# Nanobody substitutions against the Gordonia molybdopterin synthase sulfur carrier subunit

The target was the molybdopterin synthase sulfur carrier subunit from Gordonia.

Target sequence: MAERTVTVTYFAALADRTGCRREELAVADLTVGGLRAAVLERHGRDVGELARLSLVLTGDDLVNDDAASIDSIVDLLPPFAGG

Starting nanobody (the binder), numbered sequentially along the chain: QVQLQESGGGLVQAGGSLRLSCAASGNKISRFSMGWYRQAPGKERELVASINPLEDTNYADSVKGRFTISRDNAKNTVYLQMNSLKPEDTAVYYCAAVDVLYIYRSNPSEDHYDYWGQGTQVTVSS

Predicted starting complex, target first:
């Protein structure tokens, strides 16, 4: 079973709730959905639900669709005030 | 780095309409908060409208209900639709942009736009 590694940087509430600024996660797929599933598995439901609401910055692209492709280095940007 | 180029300015009679375009190159605007500013002779530059990556918008009171900001991320372009124009709207209009990560990494002041266009003249005659 082939797994891929993504380096995730957490911002704002995600950094607070994970207790982690940056980590490497094994993902089944290099997609937004694969990343969100890995975050849920690693950090539990509270963090996983916030990650599902979060935008994913991959290179120069800001993506939100679970099917969207990601690079091996991403930023997770949770909703900011008013968002 | 992103470069911004405005177009669509010109001379229009009061009550008329214009649509400004701001074409971006060098980076995708989907990750940027975008704004339109204007500056009339002898006045300070003022924010007219802004739109963030989530498409939340803000407008100056003086243009609310008459102007509409929008973005087309596929065309890498931001627009300002200006209706019911008044002579007081006469100014040079500038497009501006700031990276979304700047918002998360810093606590910016009110005019934290890093990239600016050259401006396009709008003149509204009575």
């Amino acid at each position: 079973m082939a797994e891929r590694t993504v380096t995730v940087t957490y911002f704002a509430a995600l950094a607070d709730r994970t207790g982690c600024r940056r980590e490497e996660l094994a993902v089944a797929d290099l997609t937004v959905g694969g990343l969100r599933a890995a975050v849920l598995e690693r950090h539990g439901r509270d963090v996983g639900e916030l990650a599902r609401l979060s935008l994913v910055l991959t290179g120069d692209d800001l993506v939100n669709d679970d099917a969207a492709s990601i690079d091996s280095i991403v930023d997770l940007l949770p909703p900011f005030a008013g968002g | 780095q992103v470069q911004l180029q405005e177009s669509g300015g010109g001379l229009v009679q009061a009550g008329g309409s214009l649509r400004l375009s701001c074409a971006a190159s060098g980076n995708k605007i989907s990750r940027f908060s975008m704004g339109w500013y204007r500056q009339a002779p002898g006045k300070e530059r003022e924010l007219v409208a802004s739109i963030n990556p989530l498409e939340d918008t803000n407008y100056a009171d003086s243009v609310k209900g008459r102007f509409t900001i929008s973005r087309d991320n596929a065309k890498n372009t931001v627009y300002l639709q200006m209706n019911s124009l008044k002579p007081e709207d006469t100014a040079v209009y500038y497009c501006a942009a700031v990276d979304v990560l700047y918002i998360y990494r810093s606590n910016p002041s009110e005019d934290h736009y890093d990239y600016w266009g050259q401006g396009t003249q709008v003149t509204v005659s009575s």

All structures and outcomes here were computed, not measured, and were judged at the predicted interface.

Step 1. The binder bearing glycine in place of Ser30, isoleucine in place of Leu54, glutamine in place of Asp56 and serine in place of Tyr104 was predicted to engage the target less tightly than the starting design. Neither could be placed reliably on the target, so no contacts explained the difference. The starting design remained the current lead.

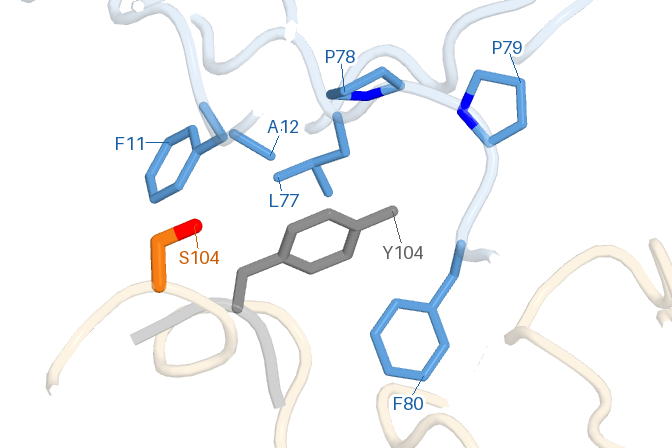
Serine in place of Tyr104 near target Phe11, Leu77 and Phe80, with the old side chain gray, the new one orange and target residues blue. These views use one predicted model apiece and draw its polar contacts as dashes; some don't hold up in repeat predictions, and the text doesn't count them.

Step 2. Carrying alanine in place of Ile103 in CDR3, the nanobody was predicted to be a weaker binder than the current lead. The substitution trimmed a branched hydrophobic side chain to a methyl group, but with both poses uncertain, the loss could not be traced to a contact.

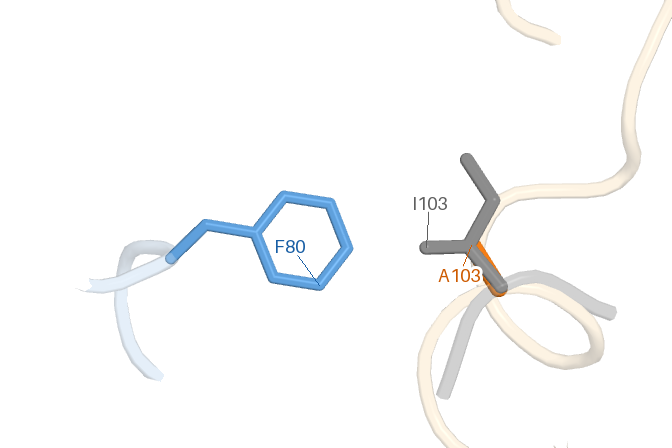
Alanine in place of Ile103, shown with target Phe80.

Step 3. With glutamate in place of Ser30 in CDR1, the modelled complex appeared less stable than the current lead's. Again there was no dependable pose, so whether the added negative charge was responsible stayed open.

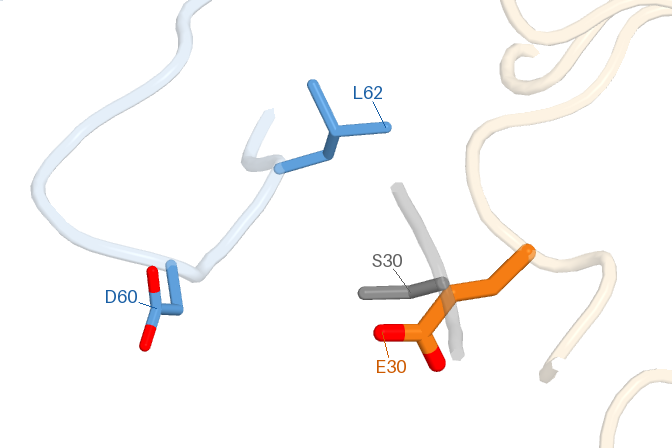
Glutamate in place of Ser30, shown with target Asp60 and Leu62.

Step 4. For phenylalanine in place of Leu54 in CDR2, the prediction was, in short, far better. A well-defined pose emerged, with Phe54 resting against target Leu55, Pro78 and Pro79. Flat aromatic rings stack well on prolines, which may be why phenylalanine anchored the binder where leucine had not. This variant became the current lead.

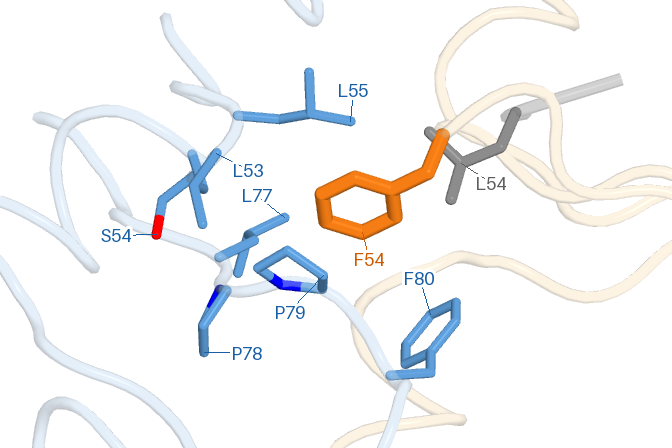
Phenylalanine in place of Leu54, shown with target Leu55, Pro78 and Pro79.

Step 5. Given tryptophan in place of Arg31, tyrosine in place of Phe54, aspartate in place of Leu101 and serine in place of Tyr104, the model expected greatly diminished binding. In the current lead, Arg31 lay against target Leu57 and Leu62 and formed a salt bridge with Asp60, while Leu101 and Tyr104 both covered target Phe11 and Leu77. The variant had no clear pose. Losing the charge pair and putting polar groups on a hydrophobic patch could both have contributed.

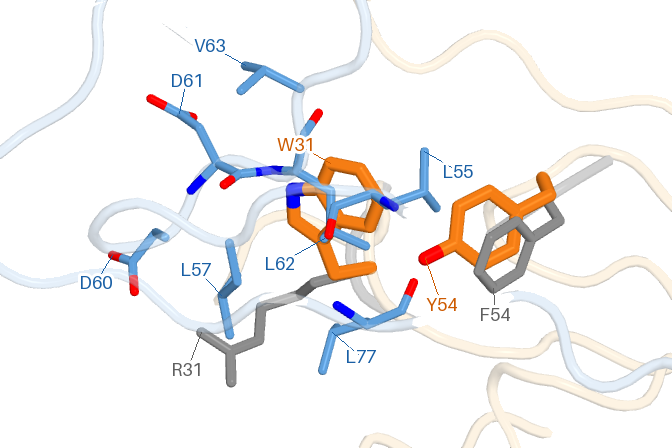
Tyrosine in place of Phe54 and tryptophan in place of Arg31, laid onto the earlier pose beside target Leu55, Leu57, Asp60 and Leu62.

Step 6. With phenylalanine in place of Tyr104, the binder plausibly bound the target worse, by the model's estimate. The ring still met target Phe11, Ala12, Leu77, Pro78 and Phe80, but the hydrogen bond to the Pro78 backbone was gone. Target Leu77 also lost contact with binder Leu101 and gained it with Phe54. As only a hydroxyl had been removed, its hydrogen bond was the likeliest reason to keep tyrosine.

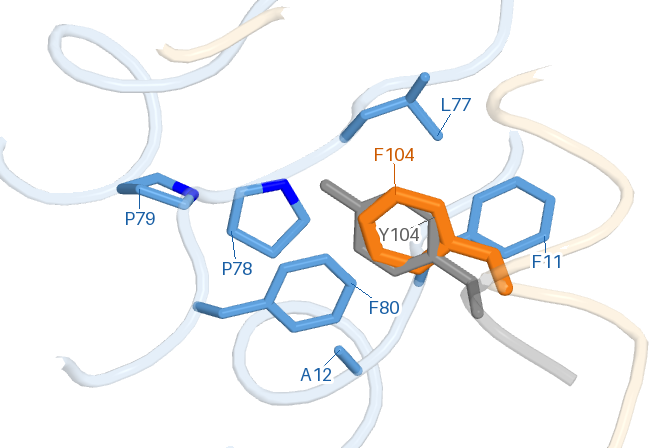
Phenylalanine in place of Tyr104, shown with target Phe11, Ala12, Leu77, Pro78 and Phe80.

Step 7. The binder bearing threonine in place of Ser30, glycine in place of Asn52 and arginine in place of Tyr104 was predicted to engage the target far less tightly than the current lead. Its placement became uncertain. Ser30 had only grazed target Leu62 and Asn52 had no stable partner, so suspicion fell on swapping the well-packed Tyr104 ring for a flexible, charged chain.

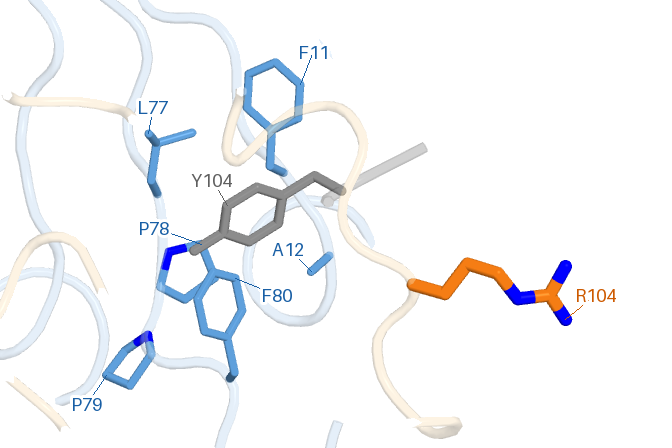
Arginine in place of Tyr104, laid onto the earlier pose beside target Phe11, Leu77, Pro78 and Phe80.

Step 8. Carrying arginine in place of Ser30, glycine in place of Glu55, serine in place of Tyr102 and tyrosine in place of Arg105, the nanobody was predicted to be a stronger binder than the current lead. Arg30 made fuller contact with target Leu62 than serine had. Tyr105 settled against target Phe11 and hydrogen-bonded to Arg21, where Arg105 had made no lasting contact. Binder positions 55 and 102 stayed unengaged, and Lys28 stopped packing against target Asp61. The new contacts may have supplied the gain, though no substitution was tested alone. All four entered the current lead.

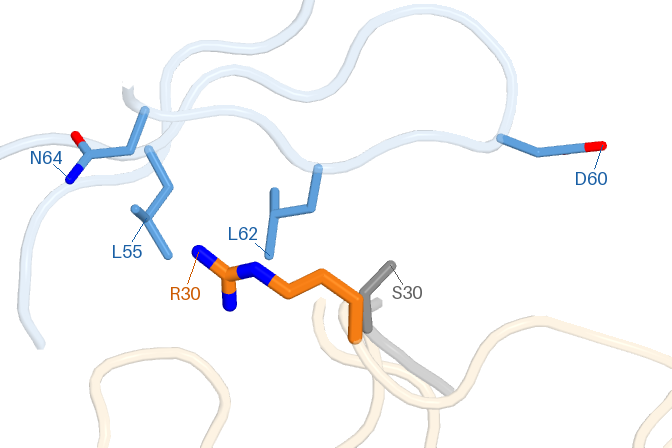
Arginine in place of Ser30, shown with target Asp60, Leu62 and Asn64.

Step 9. With methionine in place of Arg30, alanine in place of Phe54 and isoleucine in place of Tyr104, the modelled complex appeared far less stable than the current lead's. No reliable pose remained. Both rings had packed against target Pro78 and Phe80, and their replacements, though hydrophobic, were probably too small to cover that surface.

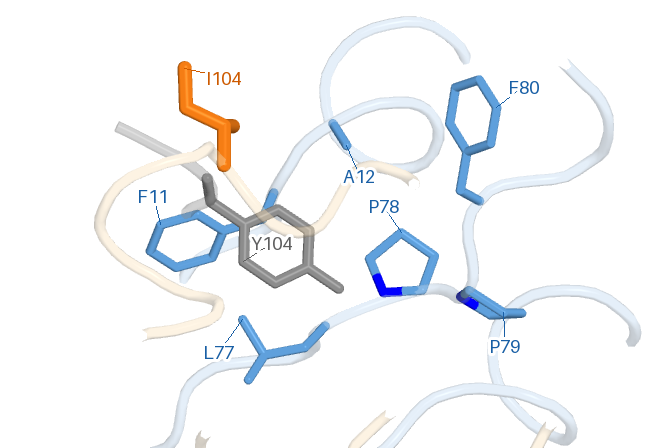
Isoleucine in place of Tyr104, shown with target Phe11, Leu77, Pro78 and Phe80.

Step 10. For lysine in place of Arg31, valine in place of Pro53, isoleucine in place of Phe54 and serine in place of Tyr104, the predicted verdict was much worse. Arg31 had bonded to target Asp60 and the Gly59 backbone, and Pro53 had leaned on target Leu62. The pose dissolved, but with both aromatic anchors also gone, this said little about lysine or valine themselves.

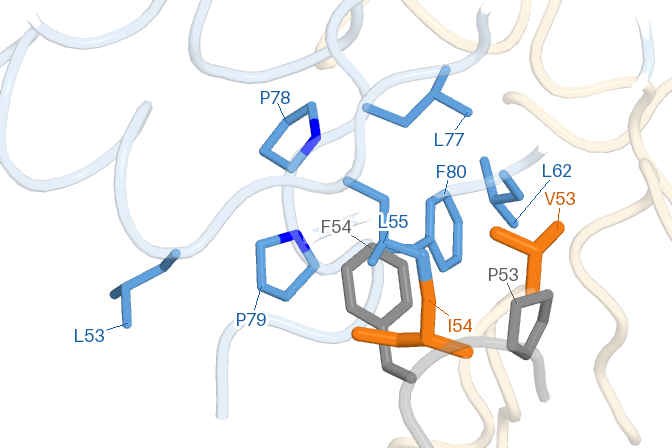
Isoleucine in place of Phe54 and valine in place of Pro53, shown with target Leu55, Leu62, Pro78 and Pro79.

Step 11. Given leucine in place of Arg30, serine in place of Arg31, arginine in place of Asn52 and tryptophan in place of Phe54, the model expected diminished binding. The pose held. Leu30 still covered target Leu62, Trp54 kept phenylalanine's partners and hydrogen-bonded to the target's Leu77 backbone, and Arg52 bonded to its Phe80 backbone. Binder Tyr105 also reached target Asp75 and Leu77. However, Ser31 only brushed target Leu62, giving up arginine's other contacts, and binder Lys28 lost a salt bridge to target Asp61. Binder Pro53 shifted from target Leu62 to Leu55, and Val100 left target Leu77. The losses, notably in CDR1, seemingly outweighed the new bonds.

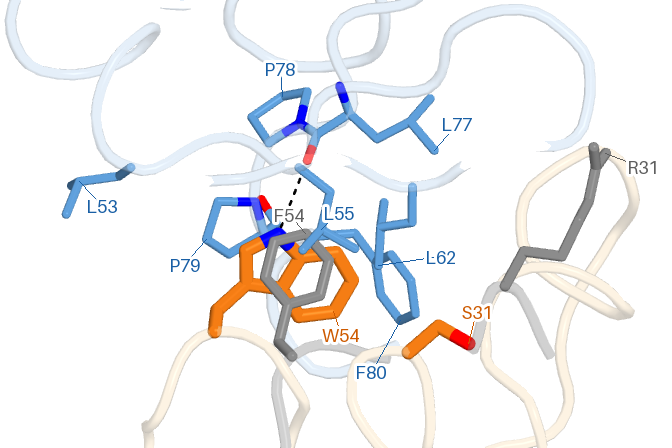
Tryptophan in place of Phe54 and serine in place of Arg31, shown with target Leu55, Leu62, Leu77 and Pro78.

Step 12. With asparagine in place of Arg31, tryptophan in place of Phe54, asparagine in place of Tyr104 and valine in place of Tyr105, the binder plausibly bound far worse, according to the prediction. It could no longer be positioned with confidence. Step 11 had kept a pose with Trp54 and without Arg31, which pointed toward the loss of the two tyrosines covering target Phe11.

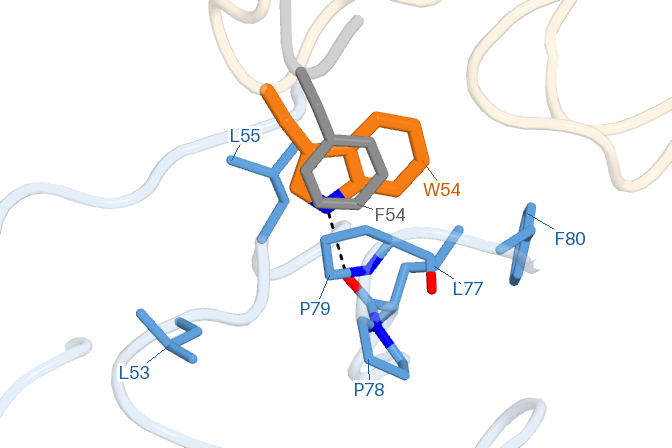
Tryptophan in place of Phe54, shown with target Leu55, Pro78, Pro79 and Phe80.

Step 13. The binder bearing asparagine in place of Arg30, phenylalanine in place of Tyr104 and proline in place of Tyr105 was predicted to engage the target much less tightly than the current lead. The hydroxyls that could bond to target Pro78 and Arg21 were removed, and the pose became unreliable. Phe104 alone had preserved a pose in step 6, so the other substitutions probably added to the damage, perhaps with proline constraining CDR3.

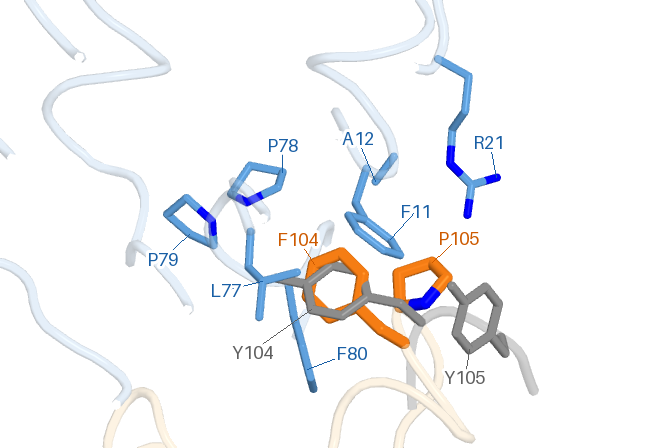
Phenylalanine in place of Tyr104 and proline in place of Tyr105, shown with target Phe11, Arg21 and Pro78.

Step 14. Carrying glutamine in place of Phe54, the nanobody was predicted to be a far weaker binder than the current lead. This substitution alone left it without a clear pose. A polar amide was presumably a poor match for target Leu55, Pro78, Pro79 and Phe80, the nonpolar surface that the ring had covered.

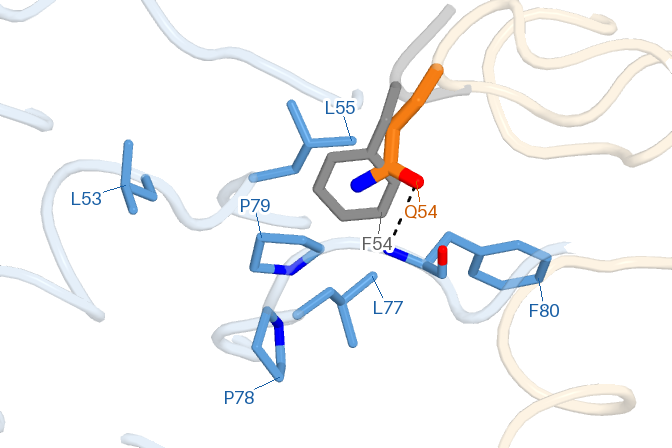
Glutamine in place of Phe54, shown with target Leu55, Pro78, Pro79 and Phe80.

Step 15. With glycine in place of each of Asn107, Pro108 and Glu110 in CDR3, the modelled complex appeared more stable than the current lead's. None of these positions touched the target steadily before or after, so their contacts did not explain the gain. A more flexible loop may have let the nearby contacting residues settle. All three glycines joined the current lead.

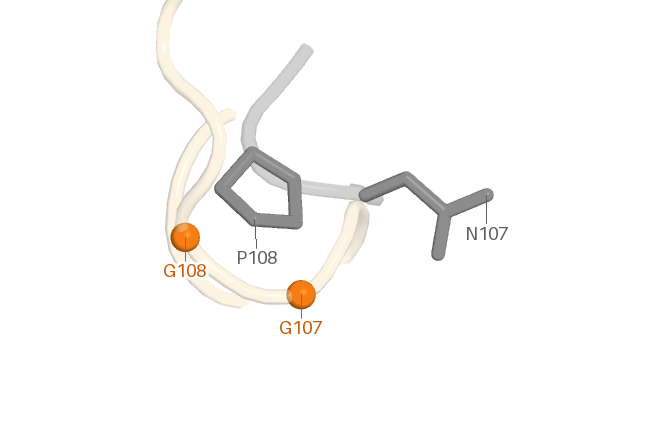
Glycine in place of Asn107 and Pro108, with the old binder laid onto the new pose and no target residue close enough to draw.

Step 16. For tyrosine in place of Phe32, alanine in place of Ser33 and valine in place of Met34, the prediction was, in a word, neutral. These CDR1 positions had no lasting target contact in either design, which fitted the result. The current lead was kept.

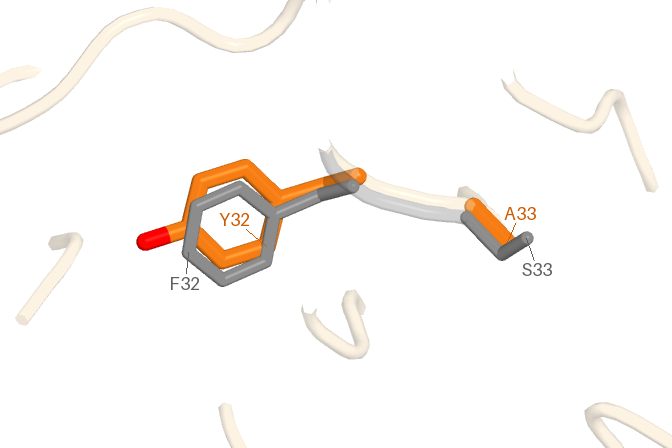
Tyrosine in place of Phe32 and alanine in place of Ser33, with no target residue close enough to draw.

Step 17. Given only tyrosine in place of Phe32, the model expected essentially unaltered binding. The added hydroxyl found no steady partner on the target, and the substitution was not carried forward.

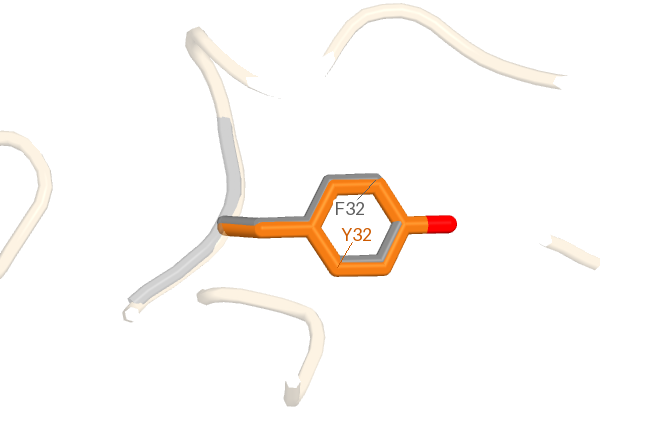
Tyrosine in place of Phe32, with no target residue close enough to draw.

Step 18. With lysine in place of Phe54, alanine in place of Ile103 and arginine in place of Tyr104, the binder plausibly bound far worse, in the model's view. All three original residues had packed against target Phe80, and the variant had no dependable pose. Replacing two rings with charged chains and shortening the isoleucine likely stripped away the hydrophobic center of the interface.

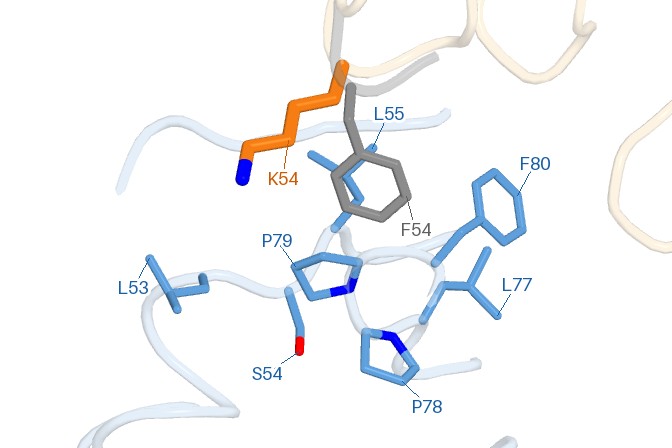
Lysine in place of Phe54, laid onto the earlier pose beside target Leu55, Pro78, Pro79 and Phe80.

The best design was the lead from step 15, combining the substitutions of steps 4, 8 and 15. It had a confidently modelled interface and was predicted to bind far better than the starting nanobody.

Final sequence: QVQLQESGGGLVQAGGSLRLSCAASGNKIRRFSMGWYRQAPGKERELVASINPFGDTNYADSVKGRFTISRDNAKNTVYLQMNSLKPEDTAVYYCAAVDVLSIYYSGGSGDHYDYWGQGTQVTVSS

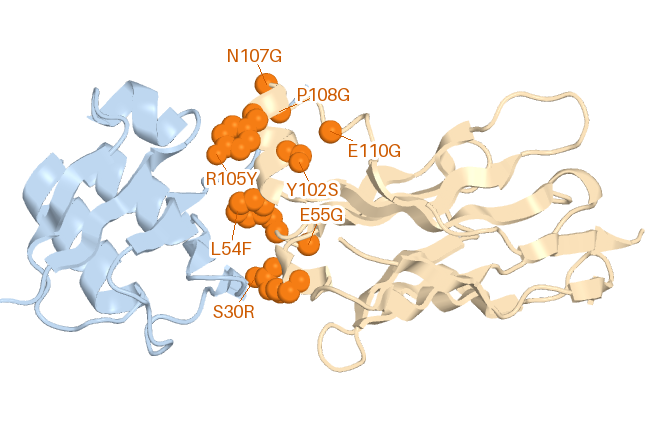
The final complex, with the target pale blue, the binder pale orange and side chains that differ from the start as orange spheres.

Against this target, the predictions favored two aromatic anchors on a largely hydrophobic surface. Binder Phe54 covered target Leu55, Pro78, Pro79 and Phe80, while Tyr104 covered target Phe11, Ala12, Leu77, Pro78 and Phe80 and hydrogen-bonded to the Pro78 backbone. Binder Val100, Leu101, Ile103 and Tyr105 extended this nonpolar packing, and Asn52 also met target Phe80.

Beside that patch, long basic side chains appeared suitable. Binder Arg30, Arg31 and Pro53 packed against target Leu62, Arg31 also reached Leu57, and Lys28 paired with target Asp61. The polar bonds of Arg31 and Tyr105 seen earlier were absent from the final model, so their packing looked the more consistent feature. Glycines at binder positions 107, 108 and 110 were favored as a group, while the substitutions tried at 32 to 34 made little difference. The predictions argued against small, aliphatic or charged replacements for either anchor, a polar amide at 54, removal of the Tyr104 hydroxyl and, less certainly, shortening Arg31.